The target is a HEPN domain-containing protein.

Target sequence: MDKDEWFKQADYDMDTAEFMFSGERYFYSVFMCHLSIEKALKGLYIRKFKDAPPKTHNLLYLLEFIDLELTEDTYDFVFTLNRVSVLTRYPDDLQKMLEDYNKEKTNEILGKGKELLKWLKSK

Starting nanobody, numbered sequentially along the chain: QWQLVESGGGLVQAGGSLRLSCTASGFTVSSHFTGWYRQTAGNEREWVAFISDAGKTNYADSVKGRFTISRDNAKNTVYLQMNSLKPEDTAVYYCAAFDPSILQLSWGQGTPVTVSS

Computed backbone of the complex, before any changes:
Amino acid sequence: MDKDEWFKQADYDMDTAEFMFSGERYFYSVFMCHLSIEKALKGLYIRKFKDAPPKTHNLLYLLEFIDLELTEDTYDFVFTLNRVSVLTRYPDDLQKMLEDYNKEKTNEILGKGKELLKWLKSK
Amino acid sequence: QWQLVESGGGLVQAGGSLRLSCTASGFTVSSHFTGWYRQTAGNEREWVAFISDAGKTNYADSVKGRFTISRDNAKNTVYLQMNSLKPEDTAVYYCAAFDPSILQLSWGQGTPVTVSS
Repeated sequence: MDKDEWFKQADYDMDTAEFMFSGERYFYSVFMCHLSIEKALKGLYIRKFKDAPPKTHNLLYLLEFIDLELTEDTYDFVFTLNRVSVLTRYPDDLQKMLEDYNKEKTNEILGKGKELLKWLKSK
Repeated sequence: QWQLVESGGGLVQAGGSLRLSCTASGFTVSSHFTGWYRQTAGNEREWVAFISDAGKTNYADSVKGRFTISRDNAKNTVYLQMNSLKPEDTAVYYCAAFDPSILQLSWGQGTPVTVSS
């Protein structure tokens, strides 16, 4: 999969995140937002290294490979978003994640996620 | 392969009604999230209505009380009943469904709706 396909898949995931938000599926909205950013970072990885990206869901790990200069606010957002990378392994964490996300918080995350996606695709 | 086919669009006077249909193939509407979007020229798609696999519905504020999403599981079809139509409702209406096997939305081709004043 080349960079353009990774970016296309990232766009599909962000569209899905907004769809889930409209259905009040707030946690799943955040999950798709995380997946969108992961794929954009993998797109940047393959552009930089001309090699397959690491098989990981850890956004912070991917960021270290691609050596981007992030503001503190953007880094904190990615750190927060990265919490969902462990969701499927820990059922108790799922319940806590579901309780953490409401309409207002999820809308904020989607807004920041869309801005970050646009910025990553510009690199 | 998932397919979504919209129908029922057309020209209607303000205050009138239309019912849009979205017939699905490749999946069952009763087991998936589906929704309606609309798009006017030069603008981004706007969410209109949502129905969950369990039948829970939600609506954009601009259409609440006027539009109703529903489904007929025997016909594998999702509907959008649009009442008290306004010129602002003029758009191309798209049906969408979430495919959990690939984590992506599947979209129909759209059906145009024109509401004349």

All the structures and outcomes described here are computed predictions, and none has been measured in an experiment.

## Trial 1: Serine and proline

What happens when the binder takes F33->S in CDR1 and N58->P in CDR2? The variant ranks worse than the starting design and has no reliable predicted pose. F33 originally lies against target F19, M20 and R25, while N58 hydrogen-bonds to the backbone of target S22. Serine offers much less surface and proline cannot donate that bond, so either could be responsible.

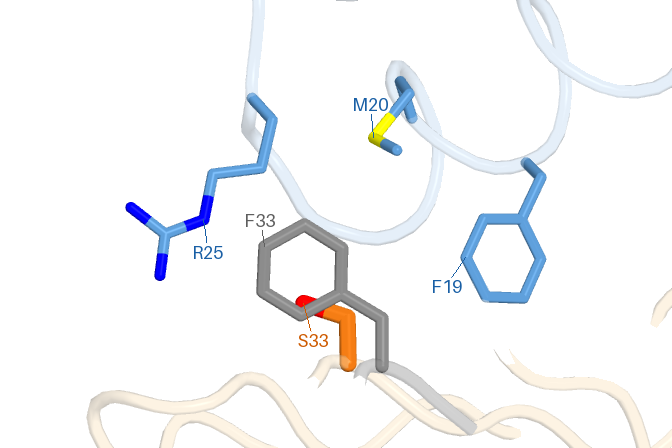
F33->S beside target F19, M20 and R25, with the old side chain gray, the new one orange and target residues blue. In every panel, a dashed line is a polar contact in that particular model; the text counts only contacts that most of the models share.

## Trial 2: Methionine at 105

How does L105->M in the binder's CDR3 fare? It scores below the starting design. Leucine rests on target D15, T16 and F19, whereas the methionine variant cannot be placed with confidence. Both side chains are hydrophobic, so leucine's compact, branched shape may be what matters.

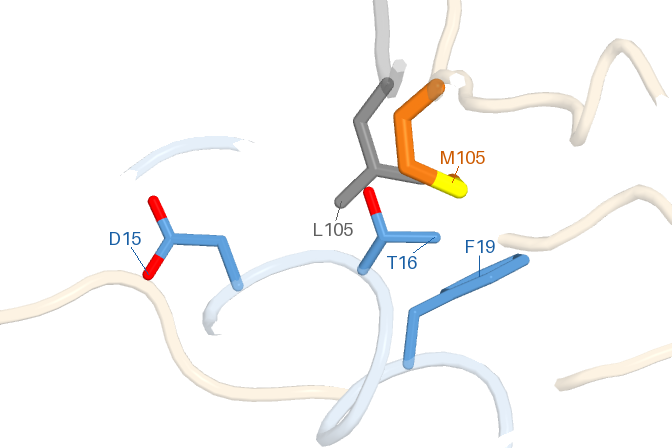
L105->M with target D15, T16 and F19.

## Trial 3: Two changes in CDR3

What about pairing F98->L with Q104->Y? The modelled interface deteriorates relative to the start. Binder F98 covers target T16, F19, M20 and Y28, and binder Q104 hydrogen-bonds to target Q9. With both replaced, the pose becomes uncertain, perhaps through loss of the broad ring, the amide or both.

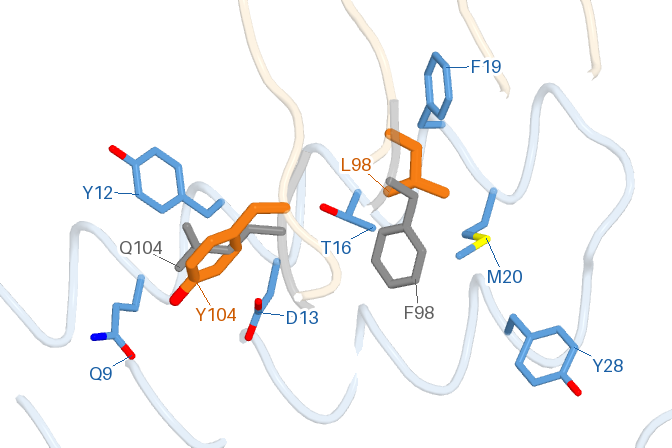
F98->L and Q104->Y with target Q9, Y12, D13, T16, F19, M20 and Y28.

## Trial 4: Methionine at 34

Does T34->M in CDR1 make a difference? It ranks better than the start and becomes the best design so far, so M34 is carried forward. Threonine and methionine both only graze target F19, which leaves the gain unexplained by the contacts.

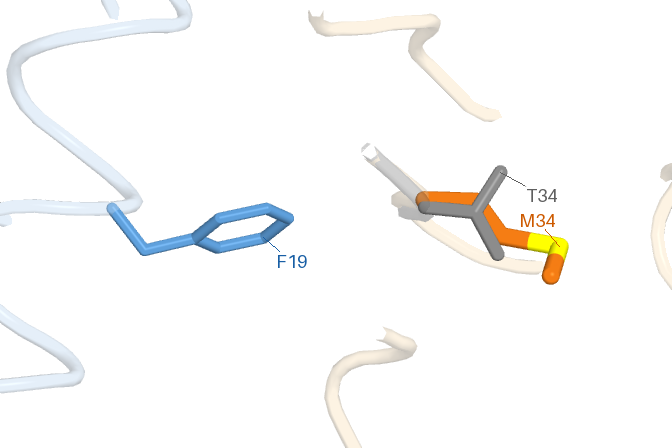
T34->M with target F19.

## Trial 5: Tyrosine at 105

What does an aromatic ring do in CDR3, through L105->Y? The variant scores far below the best design so far. Leucine sits against target F19, but with tyrosine the prediction finds no dependable arrangement. Taken with the methionine result, this suggests a site that suits leucine more than longer or bulkier side chains.

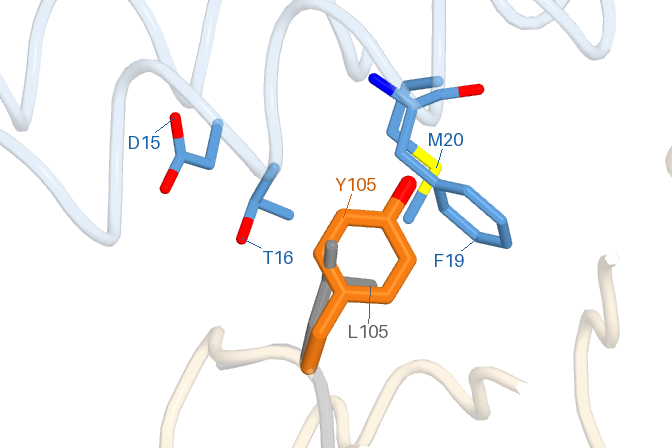
L105->Y, laid onto the earlier design's pose, with target D15, T16, F19 and M20.

## Trial 6: Valine at 33

How does the binder respond to F33->V? The modelled interface deteriorates sharply. Phenylalanine spans target F19, M20 and R25, and the valine variant has no trustworthy pose. A short hydrophobic side chain probably gives up the ring's reach without offering another interaction in return.

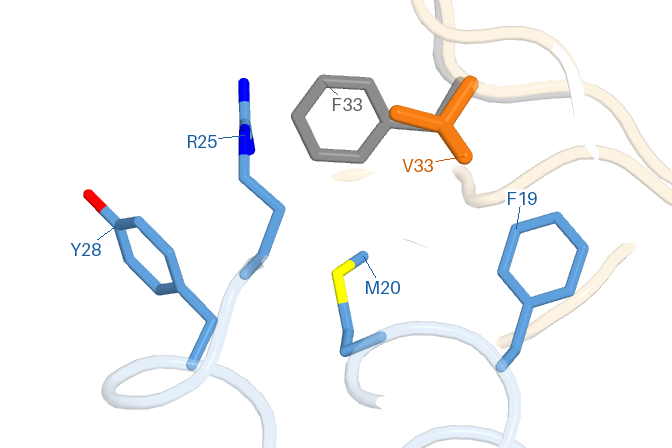
F33->V with target F19, M20, R25 and Y28.

## Trial 7: Moving an aromatic ring

What if CDR1 gains a ring through G35->Y while CDR2 loses one through F50->S? This ranks far worse than the best design so far. Binder G35 just brushes target F19, and binder F50 lies over target F19, S22 and G23. The variant's placement is uncertain, and the pair cannot separate possible crowding at 35 from lost packing at 50.

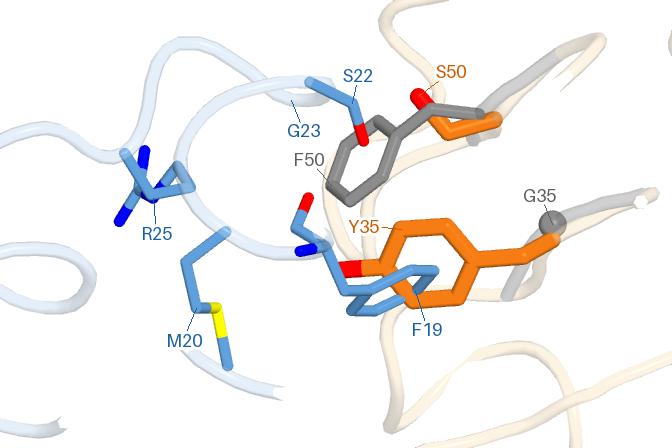
F50->S and G35->Y, laid onto the earlier design's pose, with target F19, M20, S22, G23 and R25.

## Trial 8: Aspartate at 33

What comes of putting a charge in CDR1 with F33->D? The variant scores far above the best design so far and takes its place, carrying D33 alongside M34.

Aspartate gives up the ring's contact with target M20 but still touches F19, and it forms a salt bridge with target R25 where phenylalanine only leaned on it. Binder D53 gains a salt bridge to the same arginine, although binder W47 loses its hydrogen bond to target S22. Two carboxylates around one positive side chain appear to be worth much more than the lost contacts.

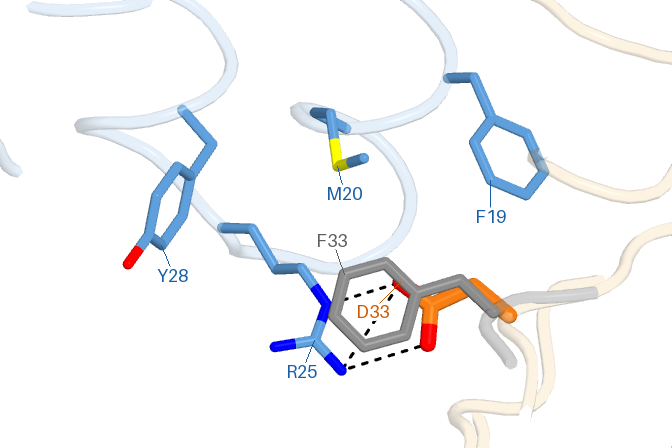
F33->D with target F19, M20, R25 and Y28.

## Trial 9: Leucine at 33

How does the hydrophobic alternative D33->L compare? It ranks far worse, and D33 stays. Leucine touches target F19 and recovers the contact with M20, but it cannot form the salt bridge to R25. Since leucine and aspartate have similar shapes, charge is the likely reason for the gap.

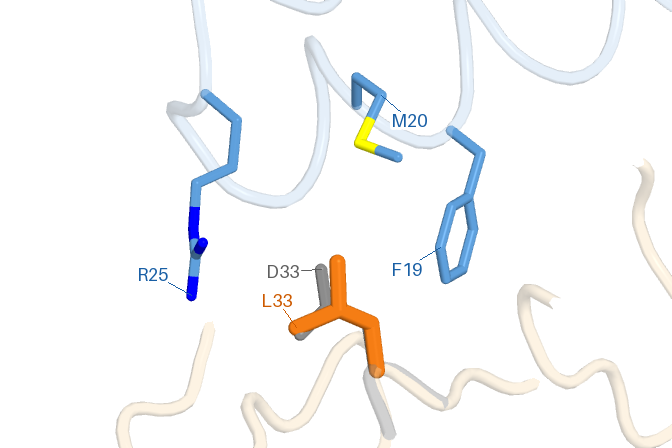
D33->L with target F19, M20 and R25.

## Trial 10: Threonine and phenylalanine

What follows when the reversal M34->T accompanies L103->F in CDR3? The pair scores below the best design so far. Binder L103 contacts target M32 and makes a backbone hydrogen bond to target T16. Phenylalanine reaches target F31 as well as M32 but lacks that bond, while binder position 34 still only skims target F19. Threonine has already ranked below methionine there, so the ring cannot be assigned the blame.

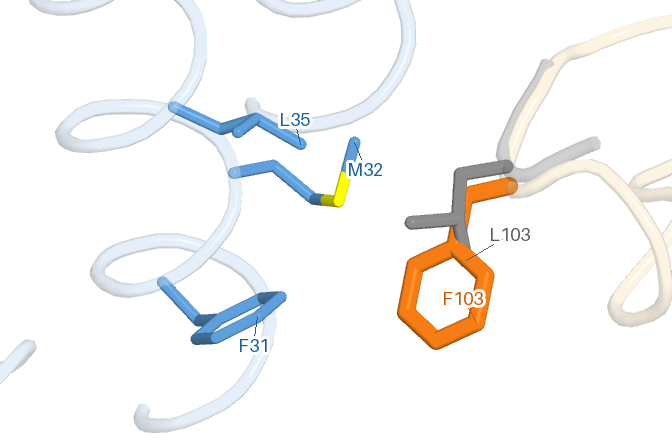
L103->F with target F31, M32 and L35.

## Trial 11: Lysine at 58

What does a positive charge bring to CDR2 through N58->K? The modelled interface deteriorates. Lysine trades asparagine's hydrogen bond to the target S22 backbone for packing and a salt bridge with target E24. Meanwhile, binder K56 loses its own bridge to E24, so the new lysine seems merely to take over an existing partner at the cost of a hydrogen bond.

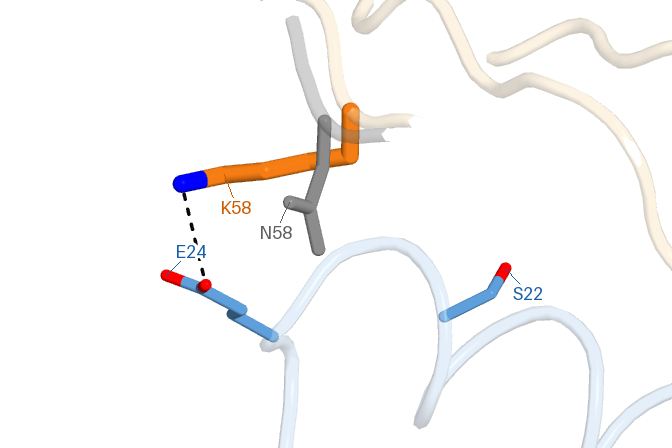
N58->K with target S22 and E24.

## Trial 12: Methionine at 50

How does swapping a ring for a flexible chain, F50->M, turn out? It ranks far worse than the best design so far. Methionine touches the same target residues, F19, S22 and G23, but contacts change elsewhere. Binder Y37 gains a hydrogen bond to the target D15 backbone and binder W47 meets target E18, while binder L103 and Q104 lose their packing against target M32 and Y12, respectively. The rigid ring may help set how the whole nanobody sits.

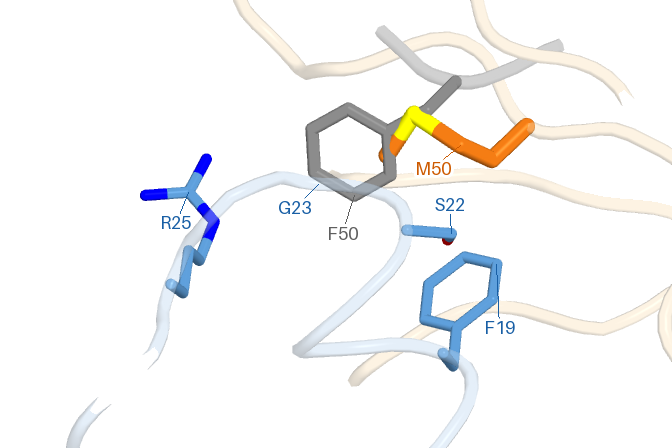
F50->M with target F19, S22, G23 and R25.

## Trial 13: Arginine at 104

What is the effect of Q104->R in CDR3? The variant ranks about level with the best design so far, and Q104 is retained. Arginine keeps glutamine's contact with target Y12 but drops the hydrogen bond to target Q9, suggesting that this bond is dispensable here.

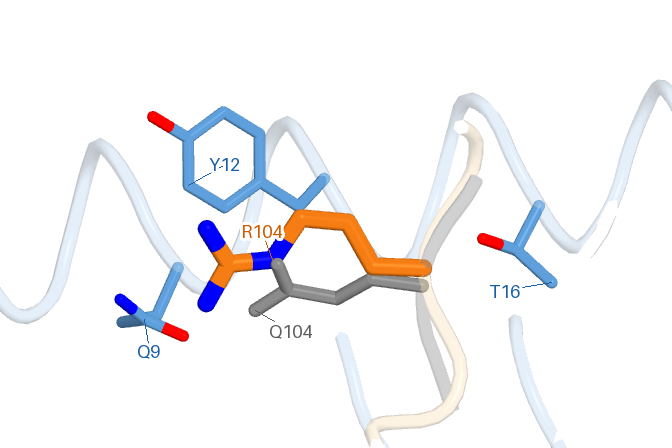
Q104->R with target Q9, Y12 and T16.

## Trial 14: Tyrosine at 35

What does G35->Y do on its own? It scores far below the best design so far, with no convincing pose. Glycine sits at the very edge of contact with target F19, where there is probably no room for a ring. The mutation is therefore damaging even with binder F50 intact.

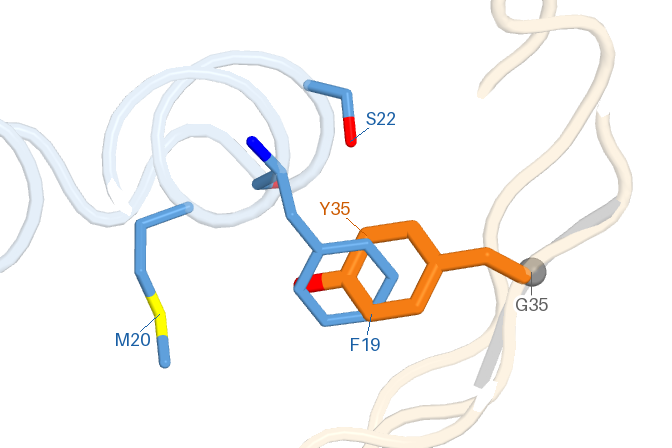
G35->Y, laid onto the earlier design's pose, with target F19, M20 and S22.

## Trial 15: Glutamate at 53

Does lengthening an acidic CDR2 side chain with D53->E matter? The modelled interface is essentially unchanged in quality, so D53 stays. Both residues form a salt bridge with target R25, whose long, flexible side chain can plausibly adjust to either.

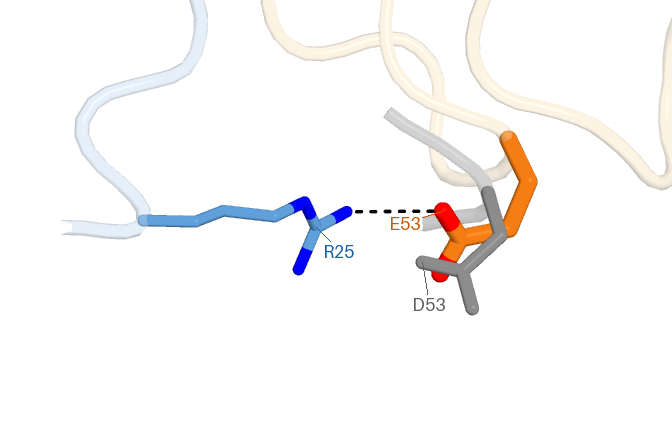
D53->E with target R25.

## Trial 16: Two changes in CDR2

How do A54->E and N58->T fare together? The modelled interface improves, and both join D33 and M34 in the best design so far. Threonine preserves the hydrogen bond to the target S22 backbone and adds packing against target E24, while binder W47 regains its hydrogen bond to S22. Position 54 has no consistent target contact before or after. The contacts point toward T58, but the pair does not isolate its contribution.

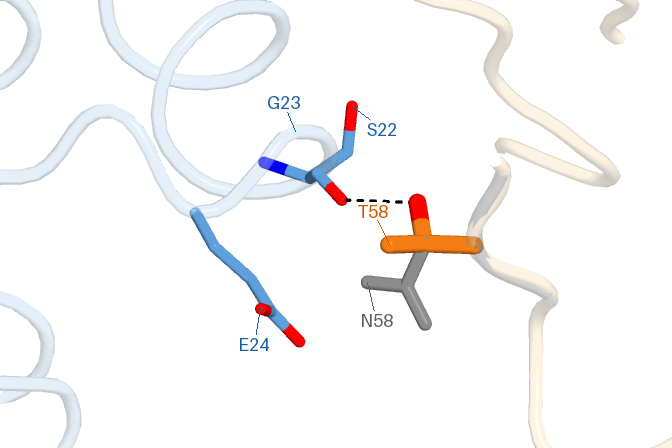
N58->T with target S22, G23 and E24.

## Trial 17: Serine at 58

What happens when T58->S removes a single methyl group? The variant ranks worse, so T58 remains. Serine still bonds to the target S22 backbone but no longer rests against target E24, and binder L103 loses its backbone hydrogen bond to target T16. Threonine's methyl group seems to add useful packing to the hydroxyl's bond.

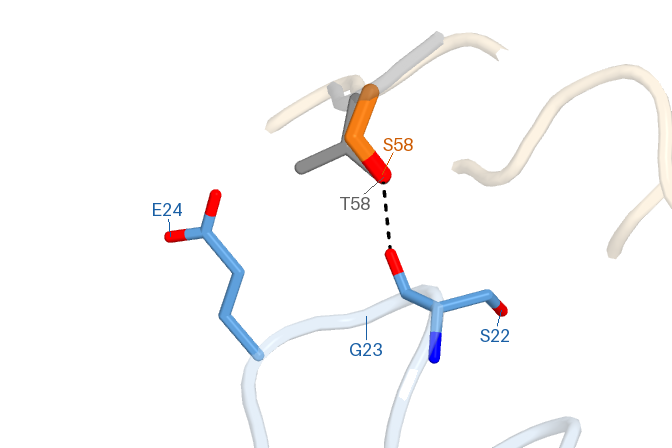
T58->S with target S22, G23 and E24.

## Trial 18: Tryptophan and proline

Where does combining M34->W with L103->P lead? It scores below the best design so far. Tryptophan, like methionine, hardly reaches target F19. Proline loses leucine's contact with target M32 and the backbone bond to target T16, and neighboring binder Q104 loses its bond to target Q9. Proline's constrained backbone may reshape CDR3, though tryptophan could also contribute.

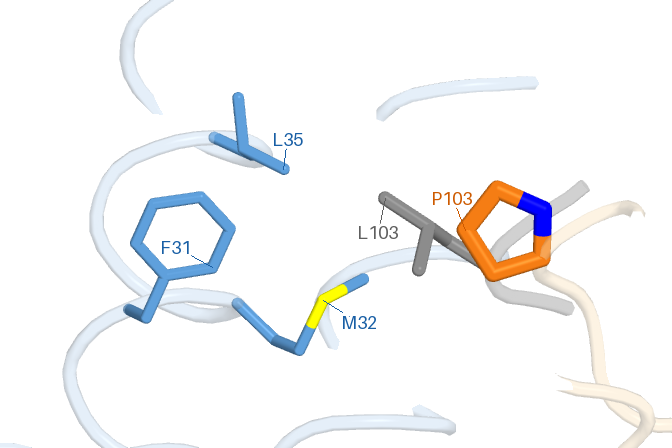
L103->P with target F31, M32 and L35.

## Trial 19: Arginine and tryptophan

What do two larger side chains, T58->R and L103->W, produce? The modelled interface deteriorates greatly against the best design so far. Arginine keeps contact with target E24 and adds a salt bridge to it, but binder positions 58 and 47 both lose their hydrogen bonds to target S22. Tryptophan lies against target Y28 and M32 without the backbone bond to T16. These exchanges echo the earlier lysine and phenylalanine variants, and either may be costly.

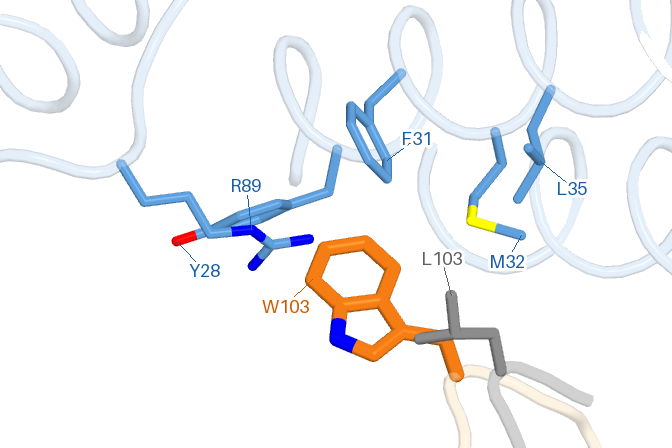
L103->W with target Y28, F31, M32, L35 and R89.

## What this target wants from a binder

The best design overall comes from trial 16. It carries F33->D, T34->M, A54->E and N58->T, ranks far better than the start and has a confidently predicted interface.

Final sequence: QWQLVESGGGLVQAGGSLRLSCTASGFTVSSHDMGWYRQTAGNEREWVAFISDEGKTTYADSVKGRFTISRDNAKNTVYLQMNSLKPEDTAVYYCAAFDPSILQLSWGQGTPVTVSS

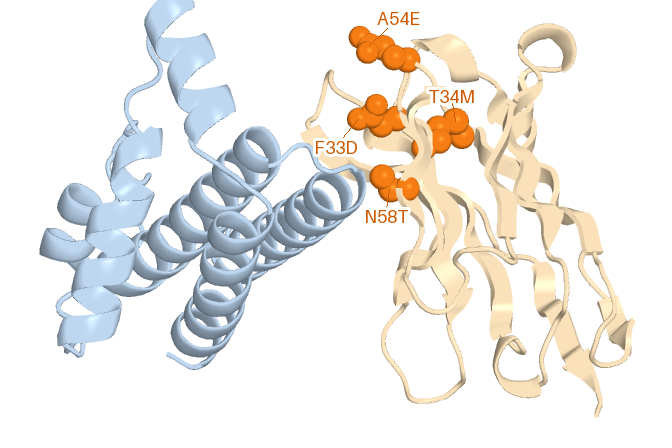
The final complex, with the target pale blue, the binder pale orange and side chains that differ from the start as orange spheres.

The predictions favor a hydrophobic cradle for target F19, built from binder Y37, F50, F98 and L105. Within it, they prefer phenylalanine at 50 and leucine at 105, with glycine rather than tyrosine nearby at 35. Methionine is preferred to threonine at 34 for reasons the contacts do not reveal.

Beside that cradle, they favor complementary charges for the target's loop. Binder D33 and either acid at 53 pair with target R25, while binder K56 pairs with target E24. Threonine suits position 58, touching E24 and joining binder W47 in hydrogen bonding to target S22. In CDR3, the favored design keeps L103 against target M32 with its backbone bond to T16, and position 104 accepts glutamine or arginine against target Y12.

The predictions disfavor hydrophobic replacements for D33, a flexible chain at 50, and added bulk at 35 or 105. They also disfavor variants that gain a salt bridge at 58 by giving up the hydrogen bond to the target's backbone.